# Designing a minibinder against a Cyanovirin-N domain-containing protein from Ceratobasidium theobromae

Target sequence: MSFSRTSRNISLNGSTLRAECQRRDGSWGSWSEINTNNFLGNIDGEFQWGDANWTLTARSPSLSGSVLTATLQRRDQSWAPPTSIDLDENIANIDGTLTYQVSLQYDWRKV

Starting binder: DALEQLAQQLLNLIMEFRANPSAMSSRKKRRMRRLFRRLKRFIRAGGSSPEERRFYRYARRTMRRL

Every structure and binding effect described here is computed, not measured.

## Step 1: glutamate 4 to aspartate, alanine 7 to asparagine, leucine 11 to methionine

Calculations indicate that these binder substitutions favor complex formation, giving us the current lead. The starting design has no reliable pose, but now the first helix settles against target Trp108. Asp4 hydrogen-bonds to it and pairs with target Arg109, Asn7 rests on it, and Met11 nestles among target Tyr106, Trp108 and Val111. A flexible, greasy side chain plausibly suits that patch.

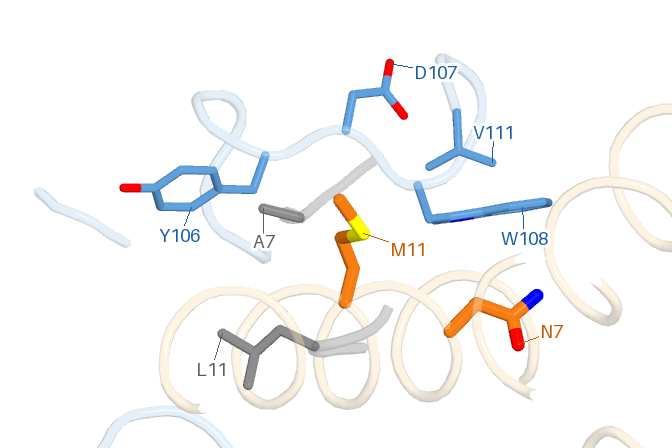
Binder Met11 and Asn7 near target Tyr106, Trp108 and Val111, with old side chains gray, new ones orange and target residues blue. Here and below, any dashes link polar atoms that lie close in one sampled model; the discussion ignores those that don't recur across predictions.

## Step 2: glutamine 5 to serine, methionine 11 to serine, leucine 13 to asparagine, tyrosine 58 to aspartate

Relative to the current lead, predicted binding deteriorates sharply, leaving no credible pose. Met11 and Tyr58 both cover target Val111 in the lead, and small polar replacements probably cannot.

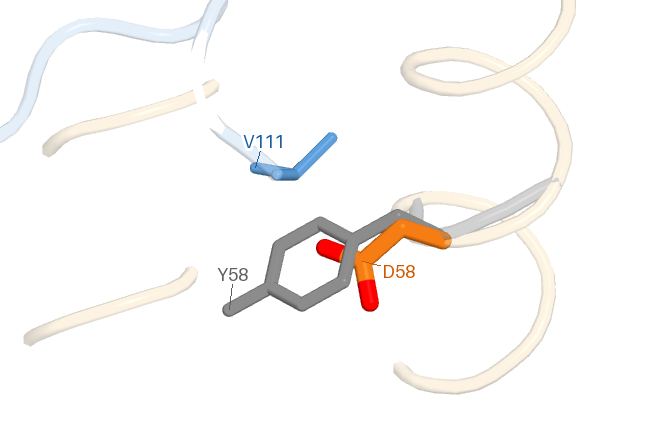
Tyrosine 58 to aspartate near target Val111, overlaid on the earlier pose.

## Step 3: glutamine 5 to asparagine, arginine 27 to valine, lysine 28 to arginine

As a result, predicted affinity rises greatly, and this becomes the lead. The pose shifts and three idle positions find partners: Asn5 meets target Gln48 and the Trp49 backbone, Val27 touches target Val67, and Arg28 forms a salt bridge with target Asp86. Binder Arg31 also pairs with target Glu46, so the second helix seems to complement an acidic surface.

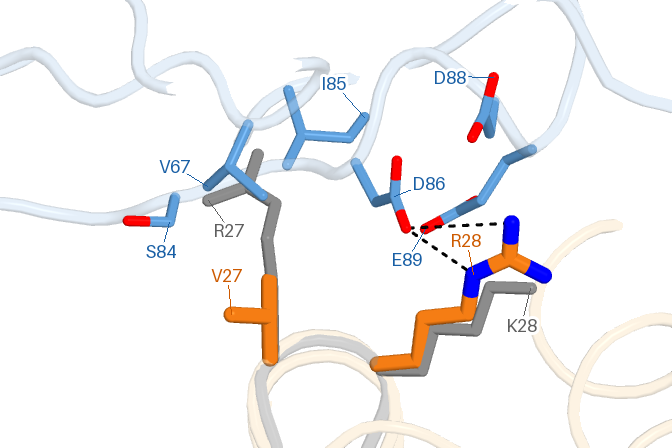
Binder Arg28 and Val27 near target Val67, Asp86 and Glu89, with the old binder overlaid on the new pose.

## Step 4: leucine 6 to valine, glutamine 9 to glutamate, phenylalanine 55 to leucine

The calculations strongly disfavor this complex and find no dependable pose. The lead's Gln9 hydrogen-bonds to the target Trp49 backbone, and glutamate lacks its amide donor. Leu55 also gives up a ring that lies against target Trp108 and Val111.

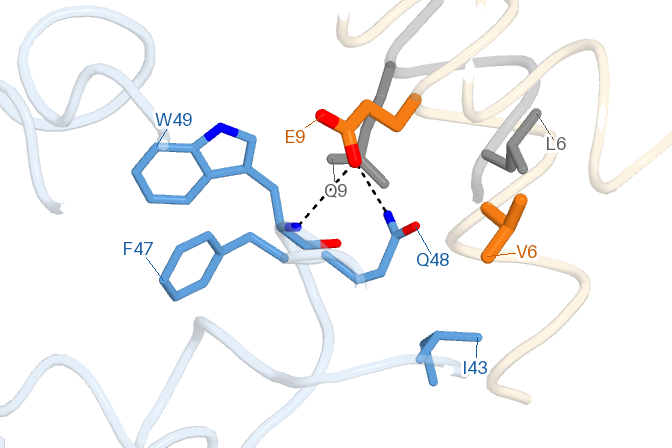
Binder Glu9 and Val6 near target Gln48 and Trp49.

## Step 5: asparagine 7 to leucine, valine 27 to tryptophan, arginine 34 to serine

Modelled binding falls far below the lead's. Leu7 and Trp27 keep their target partners, but Ser34 replaces a salt bridge to target Glu46 and bonds to target Thr83 and Ser84 with a hydrogen bond to Glu46 alone. Serine is probably too short to span that site.

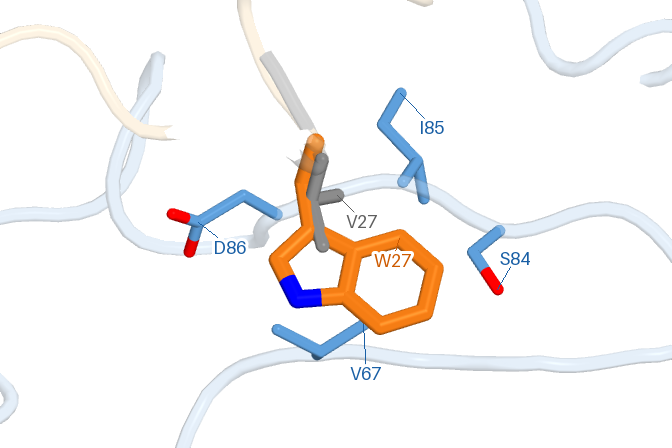
Valine 27 to tryptophan near target Val67 and Ser84.

## Step 6: aspartate 4 to tyrosine, glutamine 9 to leucine, arginine 54 to isoleucine

These changes cost a great deal of predicted affinity, and the binder docks differently. Tyr4 loses the bonds to target Trp108 and Arg109, Leu9 leaves target Trp49, and Ile54 moves from target Val111 to Ile43, Gln48 and Asp51. The lost polar bonds may be what orients the binder.

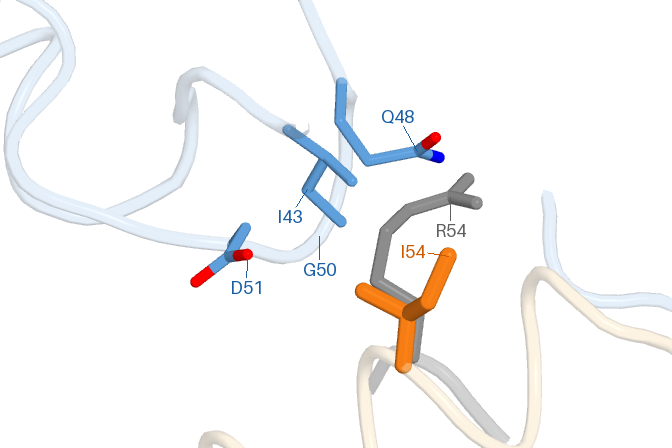
Binder Ile54 near target Ile43, Gln48 and Asp51, with the old binder overlaid on the new pose.

## Step 7: alanine 2 to asparagine, arginine 28 to serine, arginine 54 to tyrosine, tyrosine 58 to glutamine

Calculations indicate that this set disfavors the complex. Ser28 hydrogen-bonds to target Glu89 but gives up the Asp86 salt bridge, while Tyr54 touches target Val111 without bonding to its backbone. A new bond from Asn2 to target Arg75 apparently cannot compensate.

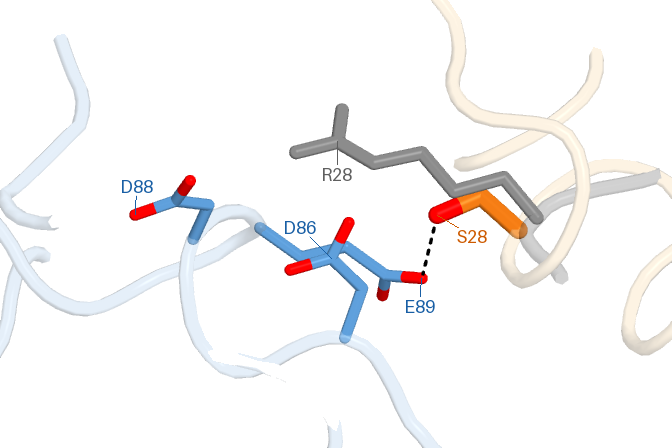
Arginine 28 to serine near target Asp86 and Glu89.

## Step 8: glutamine 8 to asparagine, methionine 11 to alanine, leucine 13 to phenylalanine, arginine 31 to lysine

Against the lead, predicted binding is much weaker, and the pose shifts. Ala11 touches only target Trp108, and Phe13 loses target Glu89. Lys31 keeps its charge but none of arginine's links to target Glu46, Phe47, Ile85 and Glu89, suggesting that the branched guanidinium group matters.

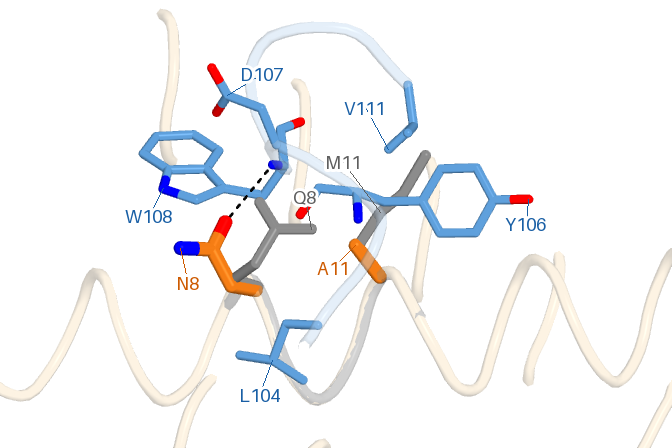
Binder Asn8 and Ala11 near target Tyr106 and Trp108, with the old binder overlaid on the new pose.

## Step 9: arginine 28 to glutamine, arginine 38 to histidine, phenylalanine 55 to asparagine

Predicted affinity drops steeply, and no clear pose emerges. The lead's Arg28 pairs with target Asp86, Arg38 bonds to the backbone of target Ile43 and Asp44, and Phe55 covers target Trp108. Losing any of these could contribute.

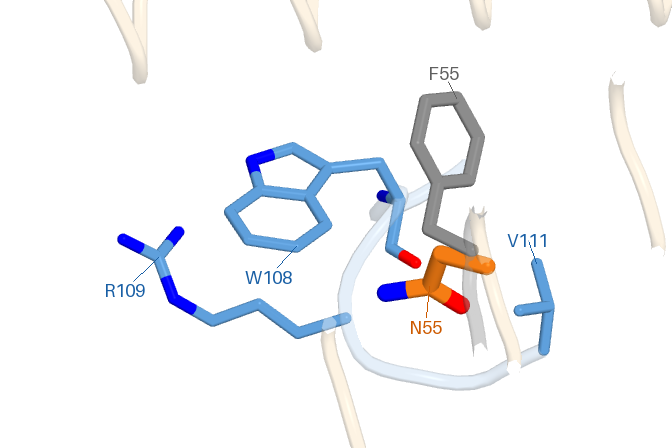
Phenylalanine 55 to asparagine near target Trp108 and Val111, overlaid on the earlier pose.

## Step 10: leucine 13 to valine, arginine 34 to lysine, phenylalanine 55 to tryptophan

The calculations weigh heavily against this variant. Trp55 keeps its target partners, but Val13 loses target Glu89. Lys34 still reaches target Thr83, yet forfeits the Glu46 salt bridge and the Ser84 bond. Again, charge alone seems insufficient.

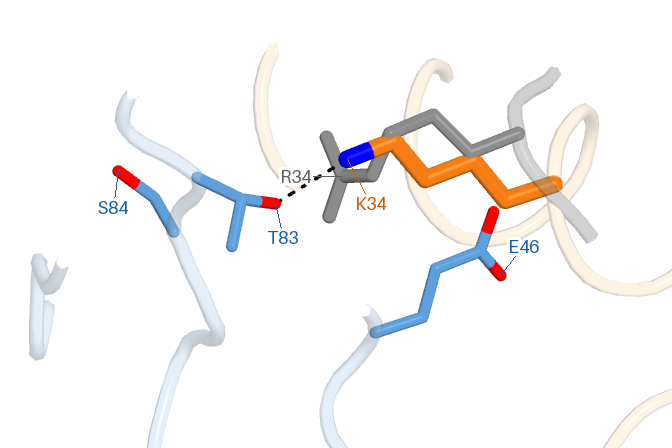
Arginine 34 to lysine near target Glu46, Thr83 and Ser84.

## Step 11: alanine 2 to phenylalanine, arginine 28 to lysine, arginine 31 to glutamate

Computed binding deteriorates badly, with no trustworthy pose. Lys28 appeared in an earlier lead, so suspicion falls more on Glu31, which would face like charges on target Glu46 and Glu89.

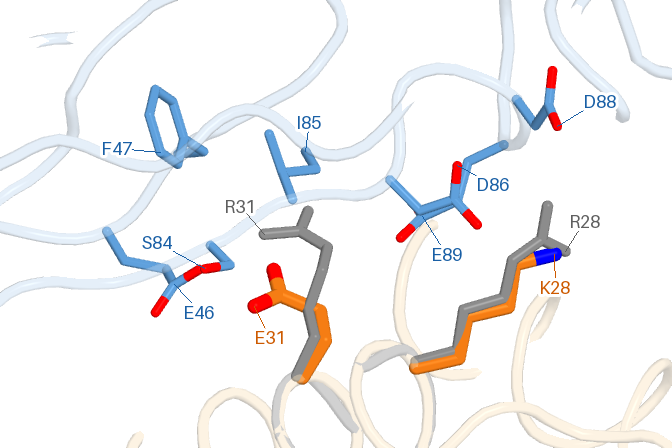
Binder Glu31 and Lys28 near target Glu46, Asp86 and Glu89, overlaid on the earlier pose.

## Step 12: arginine 28 to phenylalanine, arginine 34 to glutamine, leucine 35 to glutamate, glutamate 51 to leucine

Much predicted affinity is lost as a result. The pose shifts, and salt bridges to target Asp86, Glu46 and Arg109 disappear from binder positions 28, 34 and 51. Glu35 also puts an acid where leucine lay against target Glu46, probably inviting repulsion.

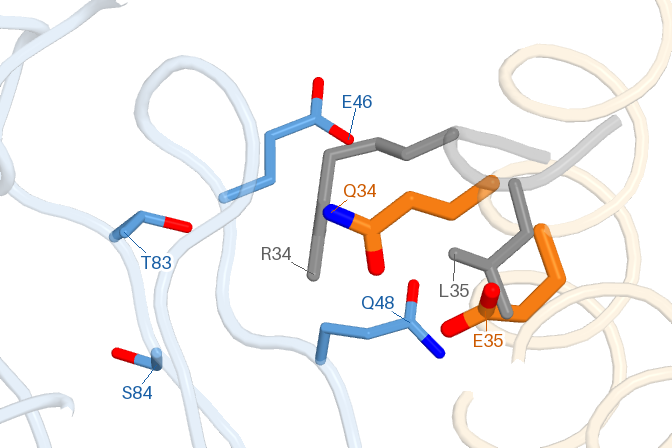
Binder Gln34 and Glu35 near target Glu46 and Gln48.

## Step 13: asparagine 7 to glutamine, arginine 34 to glutamate, arginine 38 to glutamine

Calculations strongly disfavor complex formation and yield no reliable pose. Both arginines flank target Glu46 in the lead, so reversing one charge and removing the other likely spoils the electrostatic match.

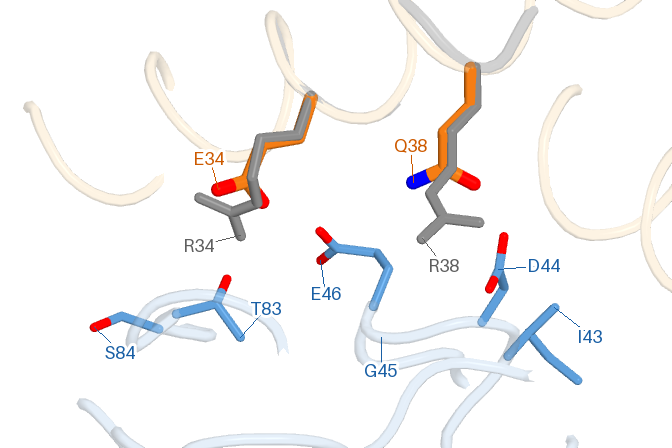
Binder Gln38 and Glu34 near target Asp44 and Glu46, overlaid on the earlier pose.

## Step 14: asparagine 5 to threonine, arginine 31 to asparagine, arginine 34 to phenylalanine

Relative to the lead, predicted binding worsens greatly. In a shifted pose, Thr5 leaves target Gln48, while Asn31 and Phe34 abandon target Glu46 for the stretch around Gln48. Binder Arg30 takes over the Glu46 salt bridge, apparently a poor substitute for two.

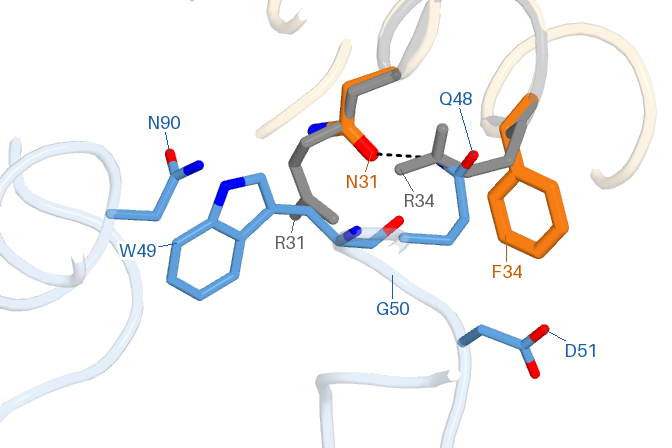
Binder Asn31 and Phe34 near target Gln48, Trp49 and Asp51, with the old binder overlaid on the new pose.

## Step 15: methionine 11 to phenylalanine, leucine 13 to methionine, serine 25 to glutamate

These substitutions bring a large loss of predicted affinity. Phe11 keeps methionine's partners and adds target Asp107, and Met13 still touches target Glu89, so those contacts don't explain it. Glu25 may be repelled by target Asp86, which serine only grazes. Binder Leu35 and Arg38 also lose contacts.

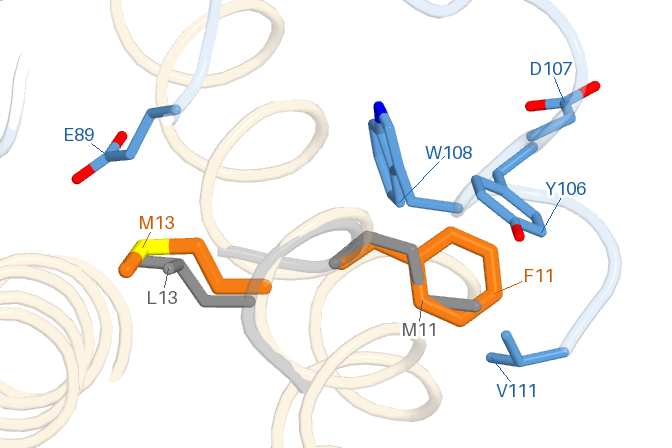
Binder Phe11 and Met13 near target Glu89, Tyr106 and Trp108.

## Step 16: asparagine 7 to alanine, glutamine 9 to asparagine, asparagine 12 to glutamine, methionine 15 to glutamine

The calculations favor this complex, making it the new lead. Ala7, Asn9 and Gln15 retain target Trp108, Trp49 and Tyr106, respectively. The longer Gln12 switches from target Ser103 to hydrogen bonds with target Asn90 and the Glu89 backbone. That may be the gain, though no variant isolates it.

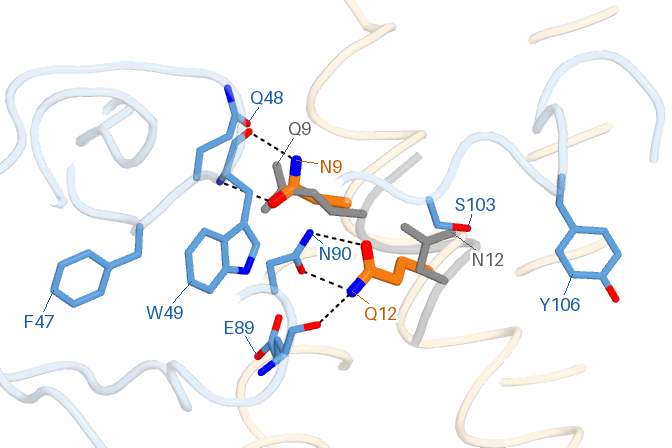
Binder Asn9 and Gln12 near target Trp49, Glu89, Asn90 and Ser103.

## Step 17: alanine 2 to arginine, methionine 11 to phenylalanine, asparagine 20 to aspartate

Predicted binding improves on the lead, and all three substitutions carry forward. Arg2 and Asp20 make no lasting contact, while Phe11 lies against target Tyr106, Asp107, Trp108 and Val111. A ring plausibly suits this aromatic patch, but it also appears in step 15, so any benefit seems to depend on the surrounding sequence.

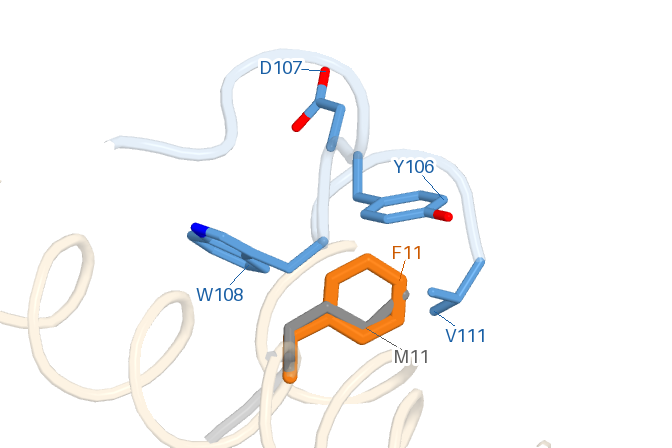
Methionine 11 to phenylalanine near target Tyr106, Asp107, Trp108 and Val111.

## Step 18: arginine 31 to alanine, arginine 38 to lysine, phenylalanine 55 to tyrosine

As a result, predicted affinity plunges and no convincing pose remains. Ala31 cannot bridge target Glu46 and Glu89, and Lys38 may not reproduce arginine's bonds to the target backbone. Tyr55 also adds a hydroxyl at a hydrophobic contact.

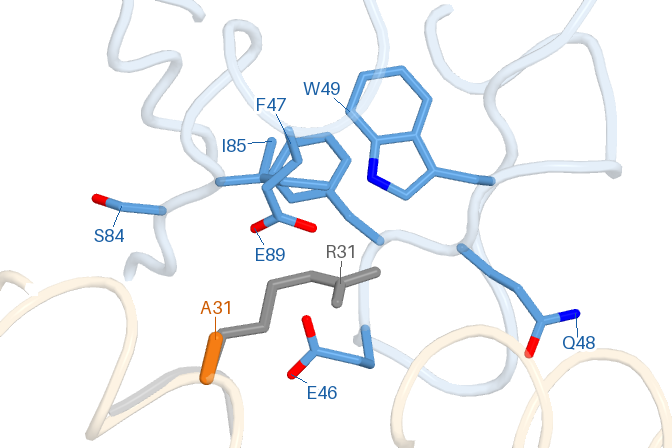
Arginine 31 to alanine near target Glu46, Phe47 and Glu89, overlaid on the earlier pose.

## Step 19: aspartate 4 to glutamate, glutamine 8 to aspartate, leucine 35 to alanine

Calculations indicate that this set strongly disfavors the complex. Glu4 keeps the salt bridge to target Arg109 but loses the Trp108 bond, Asp8 only brushes target Trp108, and Ala35 lets go of target Glu46. The pose shifts, suggesting that side-chain length helps keep the helices in register.

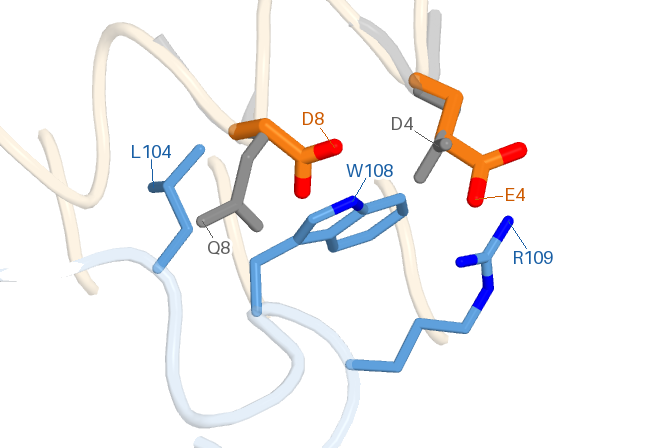
Binder Glu4 and Asp8 near target Trp108 and Arg109, with the old binder overlaid on the new pose.

## What this target wants

The best design is the lead from step 17, which combines steps 1, 3, 16 and 17. It has a confident modelled interface and is predicted to bind far better than the start.

Final binder: DRLDNLAQNLFQLIQEFRADPSAMSSVRKRRMRRLFRRLKRFIRAGGSSPEERRFYRYARRTMRRL

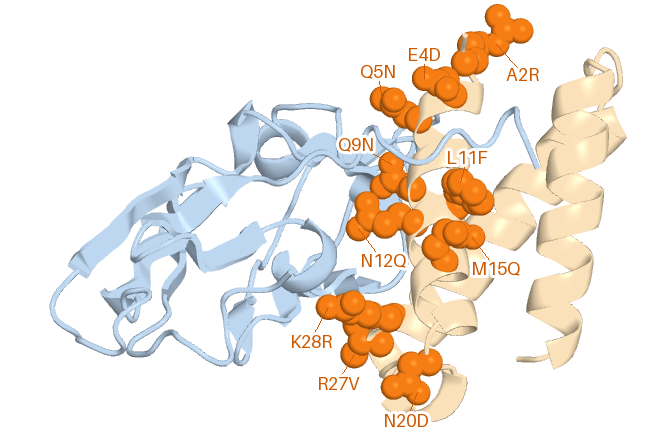
The final complex, with the target pale blue, the binder pale orange and side chains that differ from the start as orange spheres.

Substitutions always came in groups, so single-position preferences are inferences. The predictions favor arginines at binder positions 28, 31, 34 and 38, facing target Glu46, Asp86, Glu89 and nearby backbone. Beside them, Val27 meets target Val67, and Leu35 rests on target Glu46.

Around target Tyr106, Trp108 and Val111, they favor hydrophobic cover from binder Phe11, Phe55 and Tyr58, with Arg54 bonding to the Val111 backbone. Acidic Asp4 and Glu51 pair with target Arg109. Amides at binder positions 5, 9 and 12 supply hydrogen bonds around target Trp49 and Asn90, while Leu13 touches target Glu89.

The predictions argue against acids facing the target's acidic surface, small or polar residues at binder positions 11 and 55, and replacing the second helix's four interface arginines, even with lysine.